Antibody design against a bacterial Dam-replacing domain protein

The target is a bacterial Dam-replacing domain protein, possibly just one domain of it. The binder is an antibody Fv with a heavy and a light chain, each numbered sequentially.

Target sequence: MLACEKTGRDSPSLRGWTVDVLNAVRRLGKSRFSLQELYESEEDLKALHPQNQNVRAKIRQQLQILRDLGLLDFISPGEYSVRN

Starting design: VH: DVQLQESGPSLVKPSQTLSLTCSVTGDSVTNQEWSWIRKFPGNRLEYMGFVTPRGNPYYNPSLKSRISITRDTSKNQYYLDLNSVTTEDTATYYCANNRQDYWGQGTLVTVSA VL: DIVLTQSPATLSVTPGNSVSLSCRASQSDYGNYHWYQQKSHESPRLLIKYTSTRLSGIPSRFSGSGSGTDFTLSINSVETEDFGMYFCQQSDEATATFGGGTKLEIK

Here is the predicted structure of the unmutated complex.
Amino acid sequence: MLACEKTGRDSPSLRGWTVDVLNAVRRLGKSRFSLQELYESEEDLKALHPQNQNVRAKIRQQLQILRDLGLLDFISPGEYSVRN
Amino acid sequence: DVQLQESGPSLVKPSQTLSLTCSVTGDSVTNQEWSWIRKFPGNRLEYMGFVTPRGNPYYNPSLKSRISITRDTSKNQYYLDLNSVTTEDTATYYCANNRQDYWGQGTLVTVSA
Amino acid sequence: DIVLTQSPATLSVTPGNSVSLSCRASQSDYGNYHWYQQKSHESPRLLIKYTSTRLSGIPSRFSGSGSGTDFTLSINSVETEDFGMYFCQQSDEATATFGGGTKLEIK
């Protein structure tokens, strides 16, 4: 919902960076994952967003958005759980 | 609709532990991140920390040695303990979900001899 | 540690006029930025999340913008109920930091 409002479209779907990070989480295929595991997608995300100068920081920013959308939980520092 | 309500003492003596309770209705304490925020005299806000759905806390580094945030899932409550308080800890204390779209009404705690 | 500097500290405005409130971060950190209103004797109220996303129920005269280290809350055609304190906040995965606030008062 919040990501949808930021993009200015009526769709409730995720957009841009948020959807790309969510897809990276889903490609891990795990219900629980570490930040370091997600950083393995850095090159893929950089290719999708070549203008970005700090992909890892952007990943961390987007994880907060995904948590607030109810798509994942923070477990402990650097550890996350996918919500079904 | 989520509602939060702070409770605890309004007066605490220096060097004691400040202990507050937040009672949550309309959601389970295991379903969100739940936070504590305080407002000092002079309108300065400080984010204190939160507890995750799994019960693990995150703390503002400035408070790390003195703060504890815990919960009791059977009572649907979460708690703030702030050790070794001084008069500089006088503030209005708020509980809120960590998305901060639901807030308690706040409780003023005065630290005074 | 990030520091958020809000300016001006006090902003006097005649109802009907538009204002912009500034929040400047001490460094660019890819954190998320949010805006809160707090009126006398009330709890803080989240207005804008993620720089520009207005929460449900917040009047359309409130808008947010910014990037990098410079963030702005705009209020078009200020109404009498808008007077009070405004805070920006930066959040990261571990904690959050509030700015010092801007007091919006009647001119």
């Amino acid at each position: 919902m919040l990501a949808c409002e930021k993009t200015g479209r009526d769709s409730p779907s995720l957009r841009g960076w948020t959807v790309d990070v969510l897809n990276a989480v889903r490609r891990l295929g795990k219900s629980r994952f570490s930040l370091q595991e997600l950083y393995e997608s850095e090159e893929d995300l950089k290719a999708l967003h070549p203008q970005n100068q700090n992909v890892r920081a952007k990943i961390r920013q987007q994880l907060q958005i995904l948590r607030d959308l109810g798509l994942l939980d923070f477990i402990s520092p650097g550890e996350y759980s996918v919500r079904n | 609709d989520v509602q939060l309500q702070e409770s605890g003492p309004s007066l605490v003596k220096p060097s004691q532990t400040l202990s507050l309770t937040c009672s949550v209705t309309g959601d389970s304490v295991t379903n969100q991140e739940w936070s504590w925020i305080r407002k000092f005299p002079g309108n300065r806000l400080e984010y204190m920390g939160f507890v995750t759905p799994r019960g693990n806390p995150y703390y503002n580094p400035s408070l790390k040695s003195r703060i504890s945030i815990t919960r009791d899932t059977s009572k649907n409550q979460y708690y703030l303990d702030l050790n070794s308080v001084t008069t500089e800890d006088t503030a209005t204390y708020y509980c809120a979900n960590n998305r901060q779209d639901y807030w308690g009404q706040g409780t003023l705690v005065t630290v005074s001899a | 540690d990030i520091v958020l500097t809000q300016s001006p500290a006090t902003l006097s405005v005649t109802p009907g006029n538009s204002v912009s409130l500034s929040c400047r971060a001490s460094q660019s950190d890819y954190g998320n930025y949010h805006w809160y209103q707090q009126k006398s004797h009330e709890s803080p109220r989240l207005l804008i999340k993620y720089t520009s996303t207005r929460l449900s129920g917040i009047p359309s005269r409130f808008s947010g913008s910014g990037s990098g280290t410079d963030f702005t809350l705009s209020i078009n055609s200020v109404e009498t109920e808008d007077f009070g304190m405004y805070f920006c906040q930066q959040s990261d995965e571990a904690t959050a930091t509030f700015g010092g606030g801007t007091k919006l008062e009647i001119k």

The target's site combines a helical face (A57, R60, Q61, Q64, I65, R67, D68) with strand residues (R32, D73 to S76, Y80, S81) and loops (N54, P77, G78, R83). The light chain starts mainly over the helix, and heavy CDR-H2 lies along the strand. All structures and effects here come from computational prediction, scored at the interface, and none is measured. Each mutant is built on the current lead, initially the starting design, and compared with it.

1. Heavy Y58R with light Y50D ranks far lower, and the mutant cannot be placed reliably. In the lead, heavy Y58 lies against target S76 and P77, while light Y50 covers target I65 and hydrogen-bonds to D68. An aspartate could repel D68, but the loss of either ring may also matter.

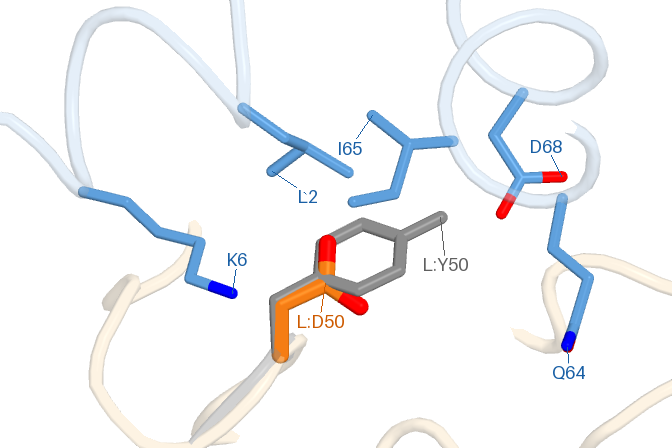
Light Y50D laid onto the earlier pose near target Q64, I65 and D68, with the old side chain gray, the new one orange and target residues blue. Each close-up shows one of several predicted models, with close polar atoms joined by dashes; some don't hold up in repeat predictions, and the text doesn't count them.

2. Heavy E33P is inferior by the score. The CDR-H1 glutamate forms a salt bridge with target R67, whereas proline rests against target F74. Heavy F50 gains contact with target F74 and P77, but heavy N31 and T52 lose their hydrogen bonds to the target. Added nonpolar contact apparently does not repay the lost polar pairings.

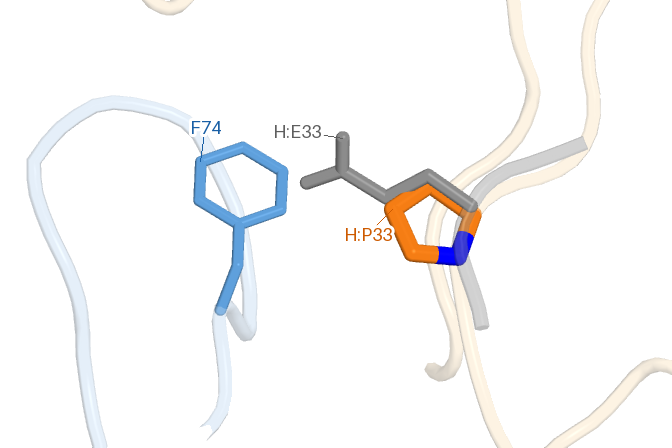
Heavy E33P beside target F74, with the old binder laid onto the new pose.

3. With heavy N98K, heavy R99L and light Y50F, computed binding goes down sharply, and no dependable pose emerges. In the lead, heavy N98 grazes target R67, while heavy R99 and light Y50 hydrogen-bond to the backbone and side chain of target D68, respectively. Leucine and phenylalanine side chains cannot do this, and lysine may repel R67. The three effects cannot be separated.

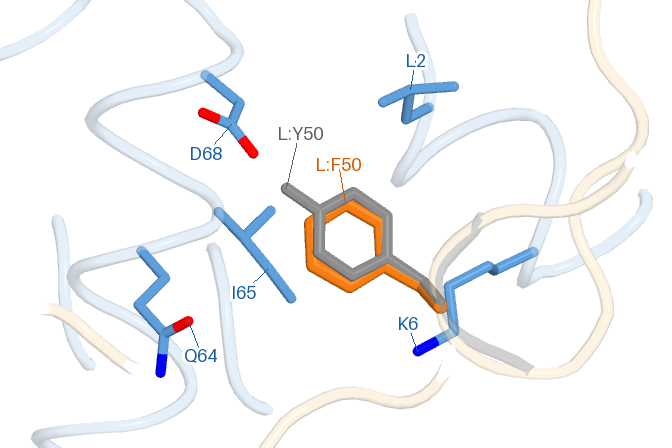
Light Y50F laid onto the earlier pose near target Q64, I65 and D68.

4. Light N32E plus light T53L is greatly inferior by the score, leaving the pose uncertain. Light N32 in CDR-L1 hydrogen-bonds to the backbone of target Q61, whereas light T53 has no lasting contact. The glutamate is the likelier cause, since it cannot donate a hydrogen bond as the amide does.

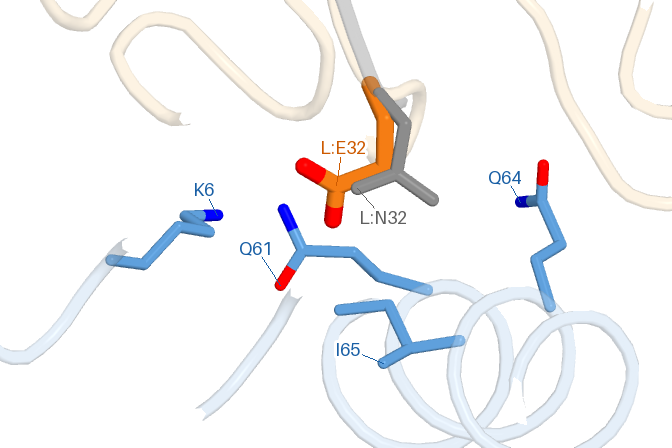
Light N32E laid onto the earlier pose near target Q61, Q64 and I65.

5. Heavy T52N ranks higher and becomes the current lead. Threonine leans on target F74 and hydrogen-bonds to the I75 backbone; asparagine bonds to the F74 backbone instead. Its neighbours adjust: heavy F50 meets target F74, heavy Y58 moves its hydrogen bond from the backbone of target S76 to that of I75, and heavy N56 lets go. An amide can both donate and accept, which plausibly suits an exposed strand backbone.

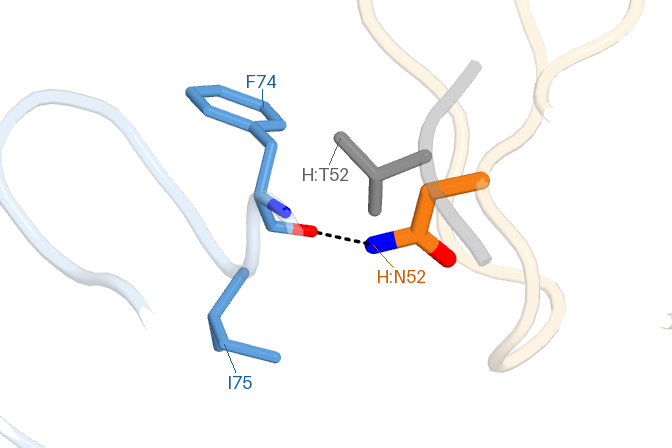
Heavy T52N beside target F74 and I75.

6. Heavy E33R sends computed binding far down, with no trustworthy placement. The salt bridge to target R67 is replaced by two arginines that would probably repel each other. Together with the proline result, this suggests that the position needs its negative charge.

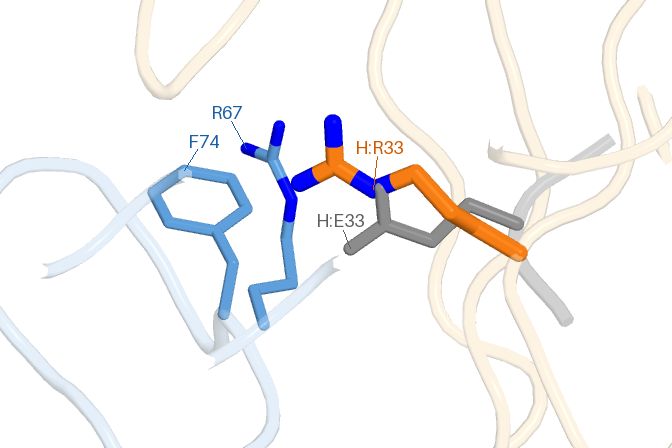
Heavy E33R beside target R67 and F74.

7. The mutant with heavy N52T, heavy Y58F and light D92S ranks lower. Heavy T52 and F58 still touch the strand, but the hydrogen bonds from these positions to the backbone of target F74 and I75 disappear, although heavy N56 picks up I75. Light position 92 has only faint contact either way. Undoing the asparagine probably contributes, given mutant 5.

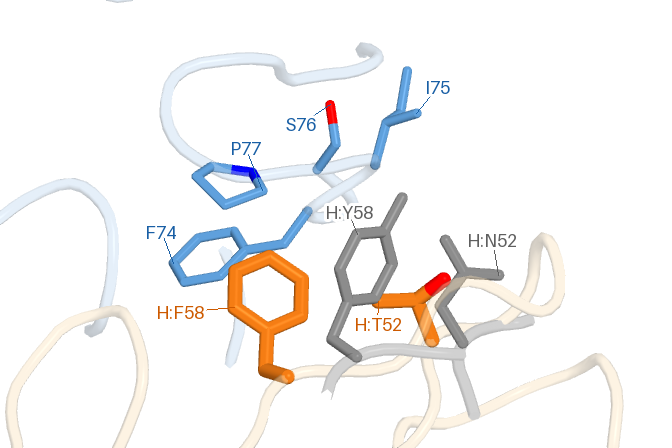
Heavy Y58F and N52T beside target F74, I75, S76 and P77.

8. Heavy R99Y with light Y30W is inferior by the score, and the binder settles differently. Heavy Y99 touches target R9 and D68 but lacks the arginine's hydrogen bond to the D68 backbone. Light W30 keeps contact with target N54 and A57 but loses the hydrogen bond to N54. These rings seem to offer bulk in exchange for more useful polar contacts.

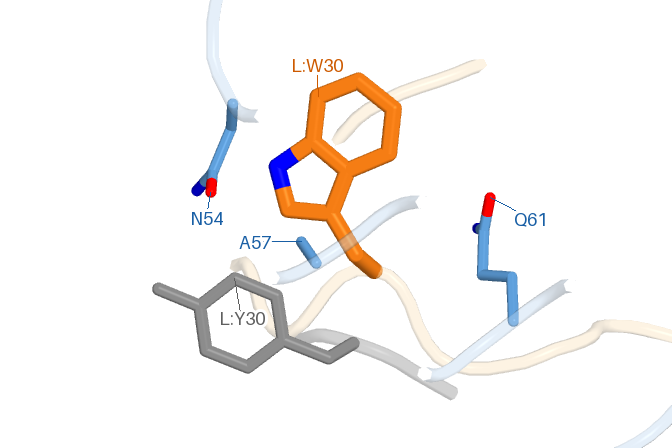
Light Y30W near target N54, A57 and Q61, with the old binder laid onto the new pose.

9. For light E93G, computed binding drops steeply and the complex cannot be modelled with confidence. In the current lead, this CDR-L3 glutamate lies against target F74 and P77 and hydrogen-bonds to Y80 and the G78 backbone, while its own backbone bonds to target R67. Glycine removes the side chain and may also loosen the loop. As a lone mutation, it marks E93 as a likely anchor.

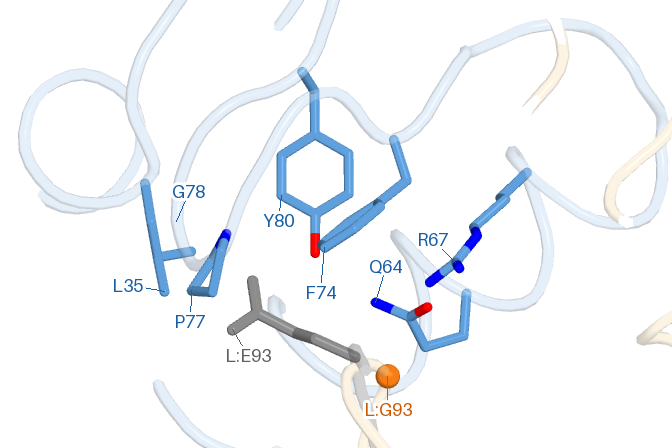
Light E93G laid onto the earlier pose near target R67, F74, P77, G78 and Y80.

10. Light Y30D with light L55M is superior by the score, and both mutations carry forward. Light Y30 contacts target N54 and A57; aspartate instead forms a salt bridge with target R60 on the helix. Light M55 only brushes target T7 and G8, and heavy P53 gains contact with target D73. The new charge pair is the most plausible explanation, though it is not tested alone.

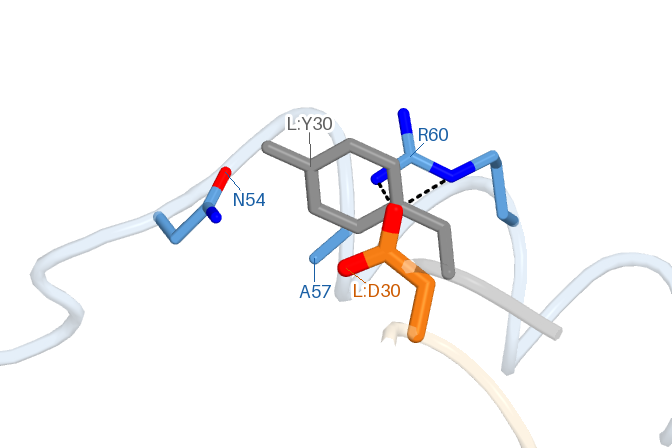
Light Y30D near target N54, A57 and R60.

11. Heavy F50L, heavy R99W and light S52A together rank much lower and give no reliable pose. In the lead, heavy F50 rests on target F74 and heavy R99 engages target D68, while light S52 has no regular partner. Losing the aromatic pairing or putting a bulky neutral ring beside D68 could each be responsible.

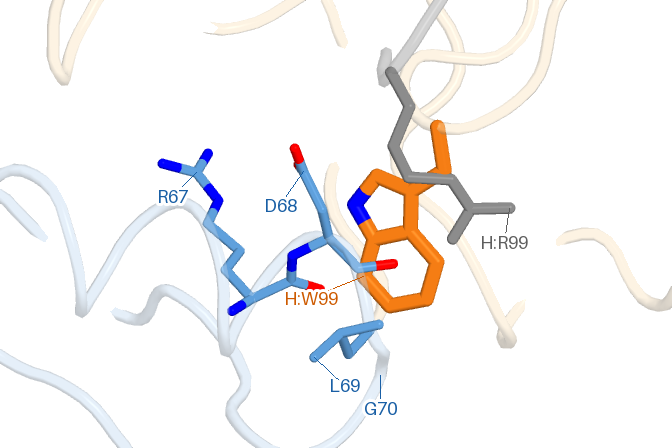
Heavy R99W laid onto the earlier pose near target R67, D68, L69 and G70.

12. With heavy R99S and light D30Y, computed binding goes down. The binder repositions, and the short serine scarcely reaches target D68. Light Y30 returns to target N54 and A57, giving up the salt bridge to R60. Both mutations remove a charge that complements the helix, so either may account for the decline.

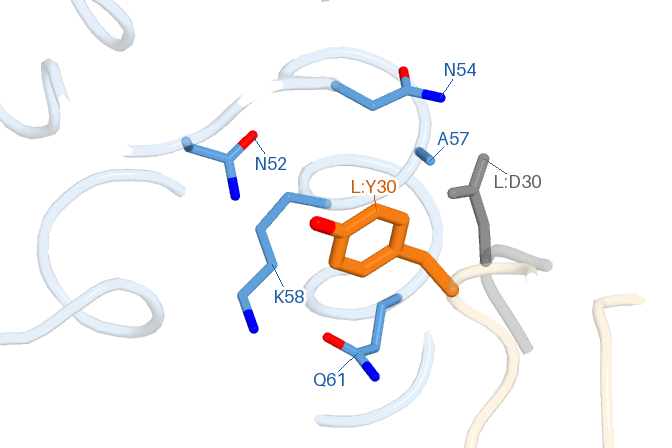
Light D30Y near target N54, A57 and Q61, with the old binder laid onto the new pose.

13. Heavy Y58F alone is far inferior by the score. The ring stays against target F74 and adds S76, but without a hydroxyl it loses the hydrogen bond to the I75 backbone. The binder moves, separating heavy F50 from target F74 and light Y50 from target Q64. In this lead, the bond to I75 appears to help hold the whole interface in register.

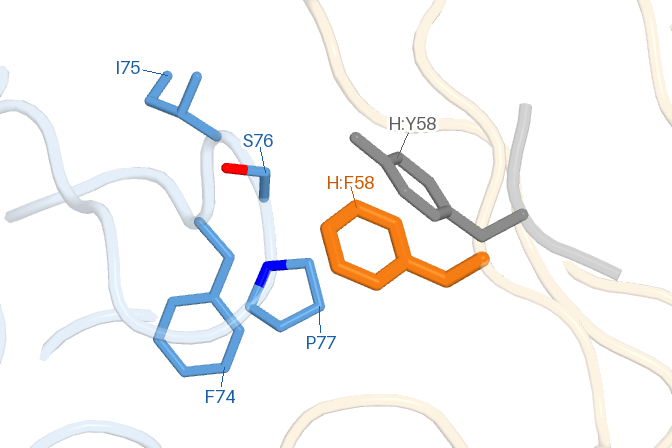
Heavy Y58F beside target F74, I75, S76 and P77.

14. The combination of heavy R54Y, heavy R99K and light R54L ranks lower. Heavy Y54 removes a positive charge near target R32, adds contact with D73 and hydrogen-bonds to S81, while heavy K99 preserves the contacts with target D68. However, light L54 loses a backbone hydrogen bond to target G8, and the binder shifts so that heavy F50 and Y58 leave target F74. Those losses may outweigh the local gains.

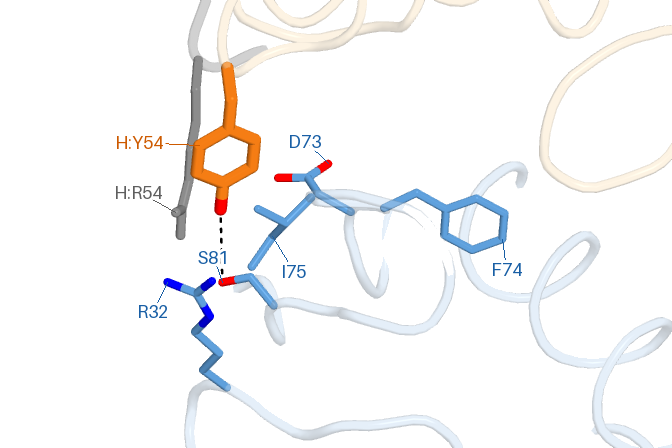
Heavy R54Y near target R32, D73, I75 and S81.

15. Heavy T30D, heavy Y58T and light D30N bring a large fall in computed binding. Heavy position 30 remains marginal, beside target R83. Heavy T58 touches target F74 without bonding to I75, and light N30 touches target R60 without a salt bridge. Staying in contact seems insufficient when the matching chemistry is gone.

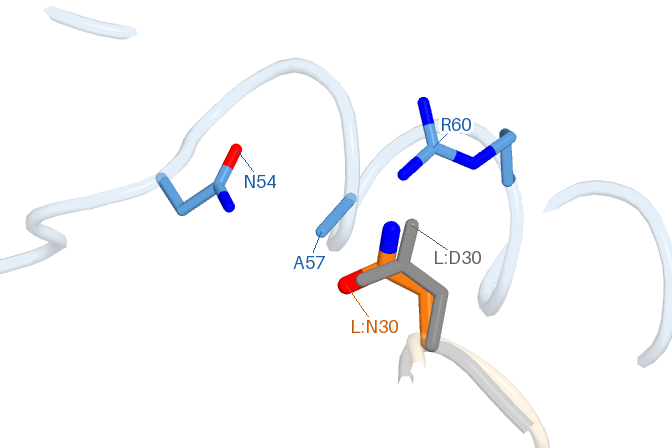
Light D30N near target N54, A57 and R60.

16. Heavy N52T with heavy R54L ranks far lower. Threonine loses the hydrogen bond to the backbone of target F74, and leucine only skims target I75, where arginine made firm contact. CDR-H2 thus appears to lose its grip on the strand. As in mutant 14, removing the positive charge near target R32 brings no net gain.

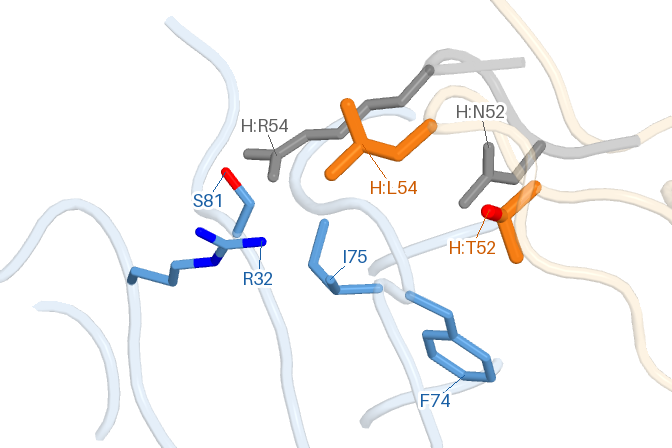
Heavy R54L and N52T near target R32, F74, I75 and S81.

17. With heavy P53R, N56R and Y58F, computed binding goes up, and all three enter the current lead. Where proline merely touches target D73, heavy R53 forms a salt bridge with it, despite lying near the positive target R83. Heavy R56 only grazes the strand, and heavy F58 lies against target F74 and S76. Heavy N52 now also bonds to the target I75 backbone, perhaps replacing the tyrosine's bond. Since Y58F alone ranks far lower, the gain probably depends on one or both arginines, most plausibly R53.

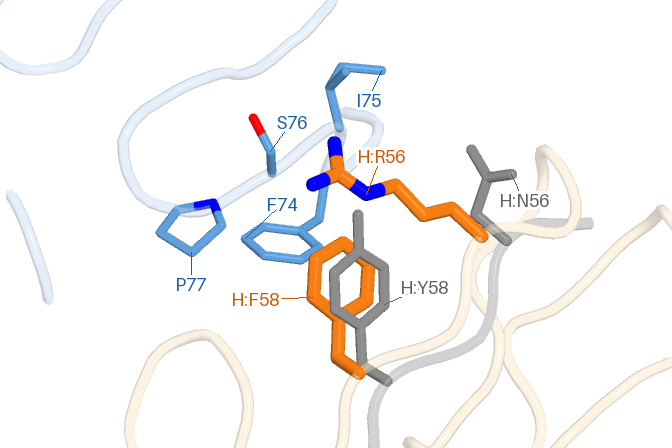
Heavy Y58F and N56R beside target F74, I75, S76 and P77.

18. Heavy F58R with light Y50F is much inferior by the score. Heavy R58 gives up target F74 and S76 for a faint touch on P77, and heavy F50 also leaves F74. Light F50 still covers target Q64, I65 and D68 but loses the hydrogen bonds to D68 and the Q64 backbone. Both the heavy-chain ring and the light-chain hydroxyl may matter.

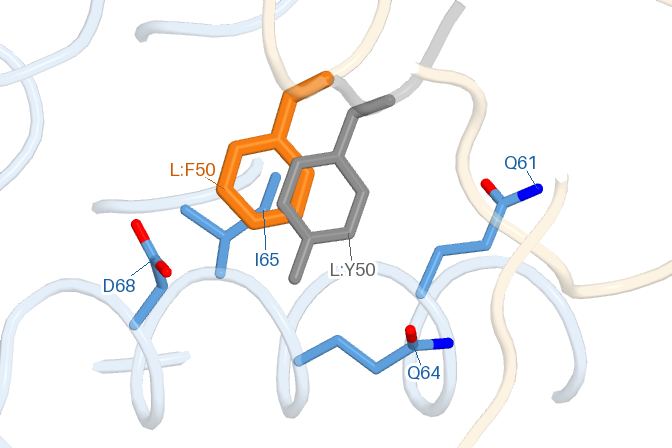
Light Y50F beside target Q61, Q64, I65 and D68.

The best design is mutant 17, carrying heavy T52N, P53R, N56R and Y58F with light Y30D and L55M. It ranks far higher than the start, and its interface is predicted with confidence.

Final design: VH: DVQLQESGPSLVKPSQTLSLTCSVTGDSVTNQEWSWIRKFPGNRLEYMGFVNRRGRPFYNPSLKSRISITRDTSKNQYYLDLNSVTTEDTATYYCANNRQDYWGQGTLVTVSA VL: DIVLTQSPATLSVTPGNSVSLSCRASQSDDGNYHWYQQKSHESPRLLIKYTSTRMSGIPSRFSGSGSGTDFTLSINSVETEDFGMYFCQQSDEATATFGGGTKLEIK

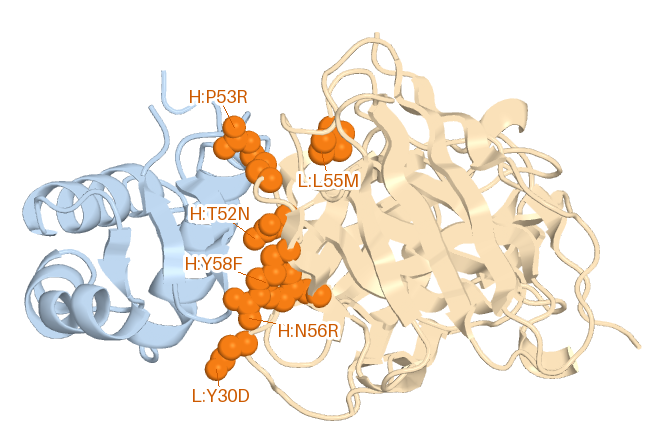
The whole final complex, with the target pale blue, the binder pale orange and side chains that differ from the start as orange spheres.

Along the target's helix, the predictions favor complementary charges: heavy E33 for R67, light D30 for R60, and light K49 and heavy R99 around D68. They also favor polar partners there, with light N32 at target Q61 and light Y50 hydrogen-bonding to Q64 and D68 while covering I65. Light E93 ties the helix to target P77, G78 and Y80. Single mutations support heavy E33 and light E93 directly; the other helix assignments rest on combined mutants or modelled contacts.

Along the strand, the predictions favor aromatic rings at heavy 50 and 58 against target F74, an asparagine at heavy 52 for the backbone of F74 and I75, and probably an arginine at heavy 53 for D73. They argue against reversing the charge opposite R67, stripping the side chain from light 93, or trading polar contacts on the helix for bulk. A hydroxyl that bonds to the target's backbone appears dispensable only when other changes compensate for it.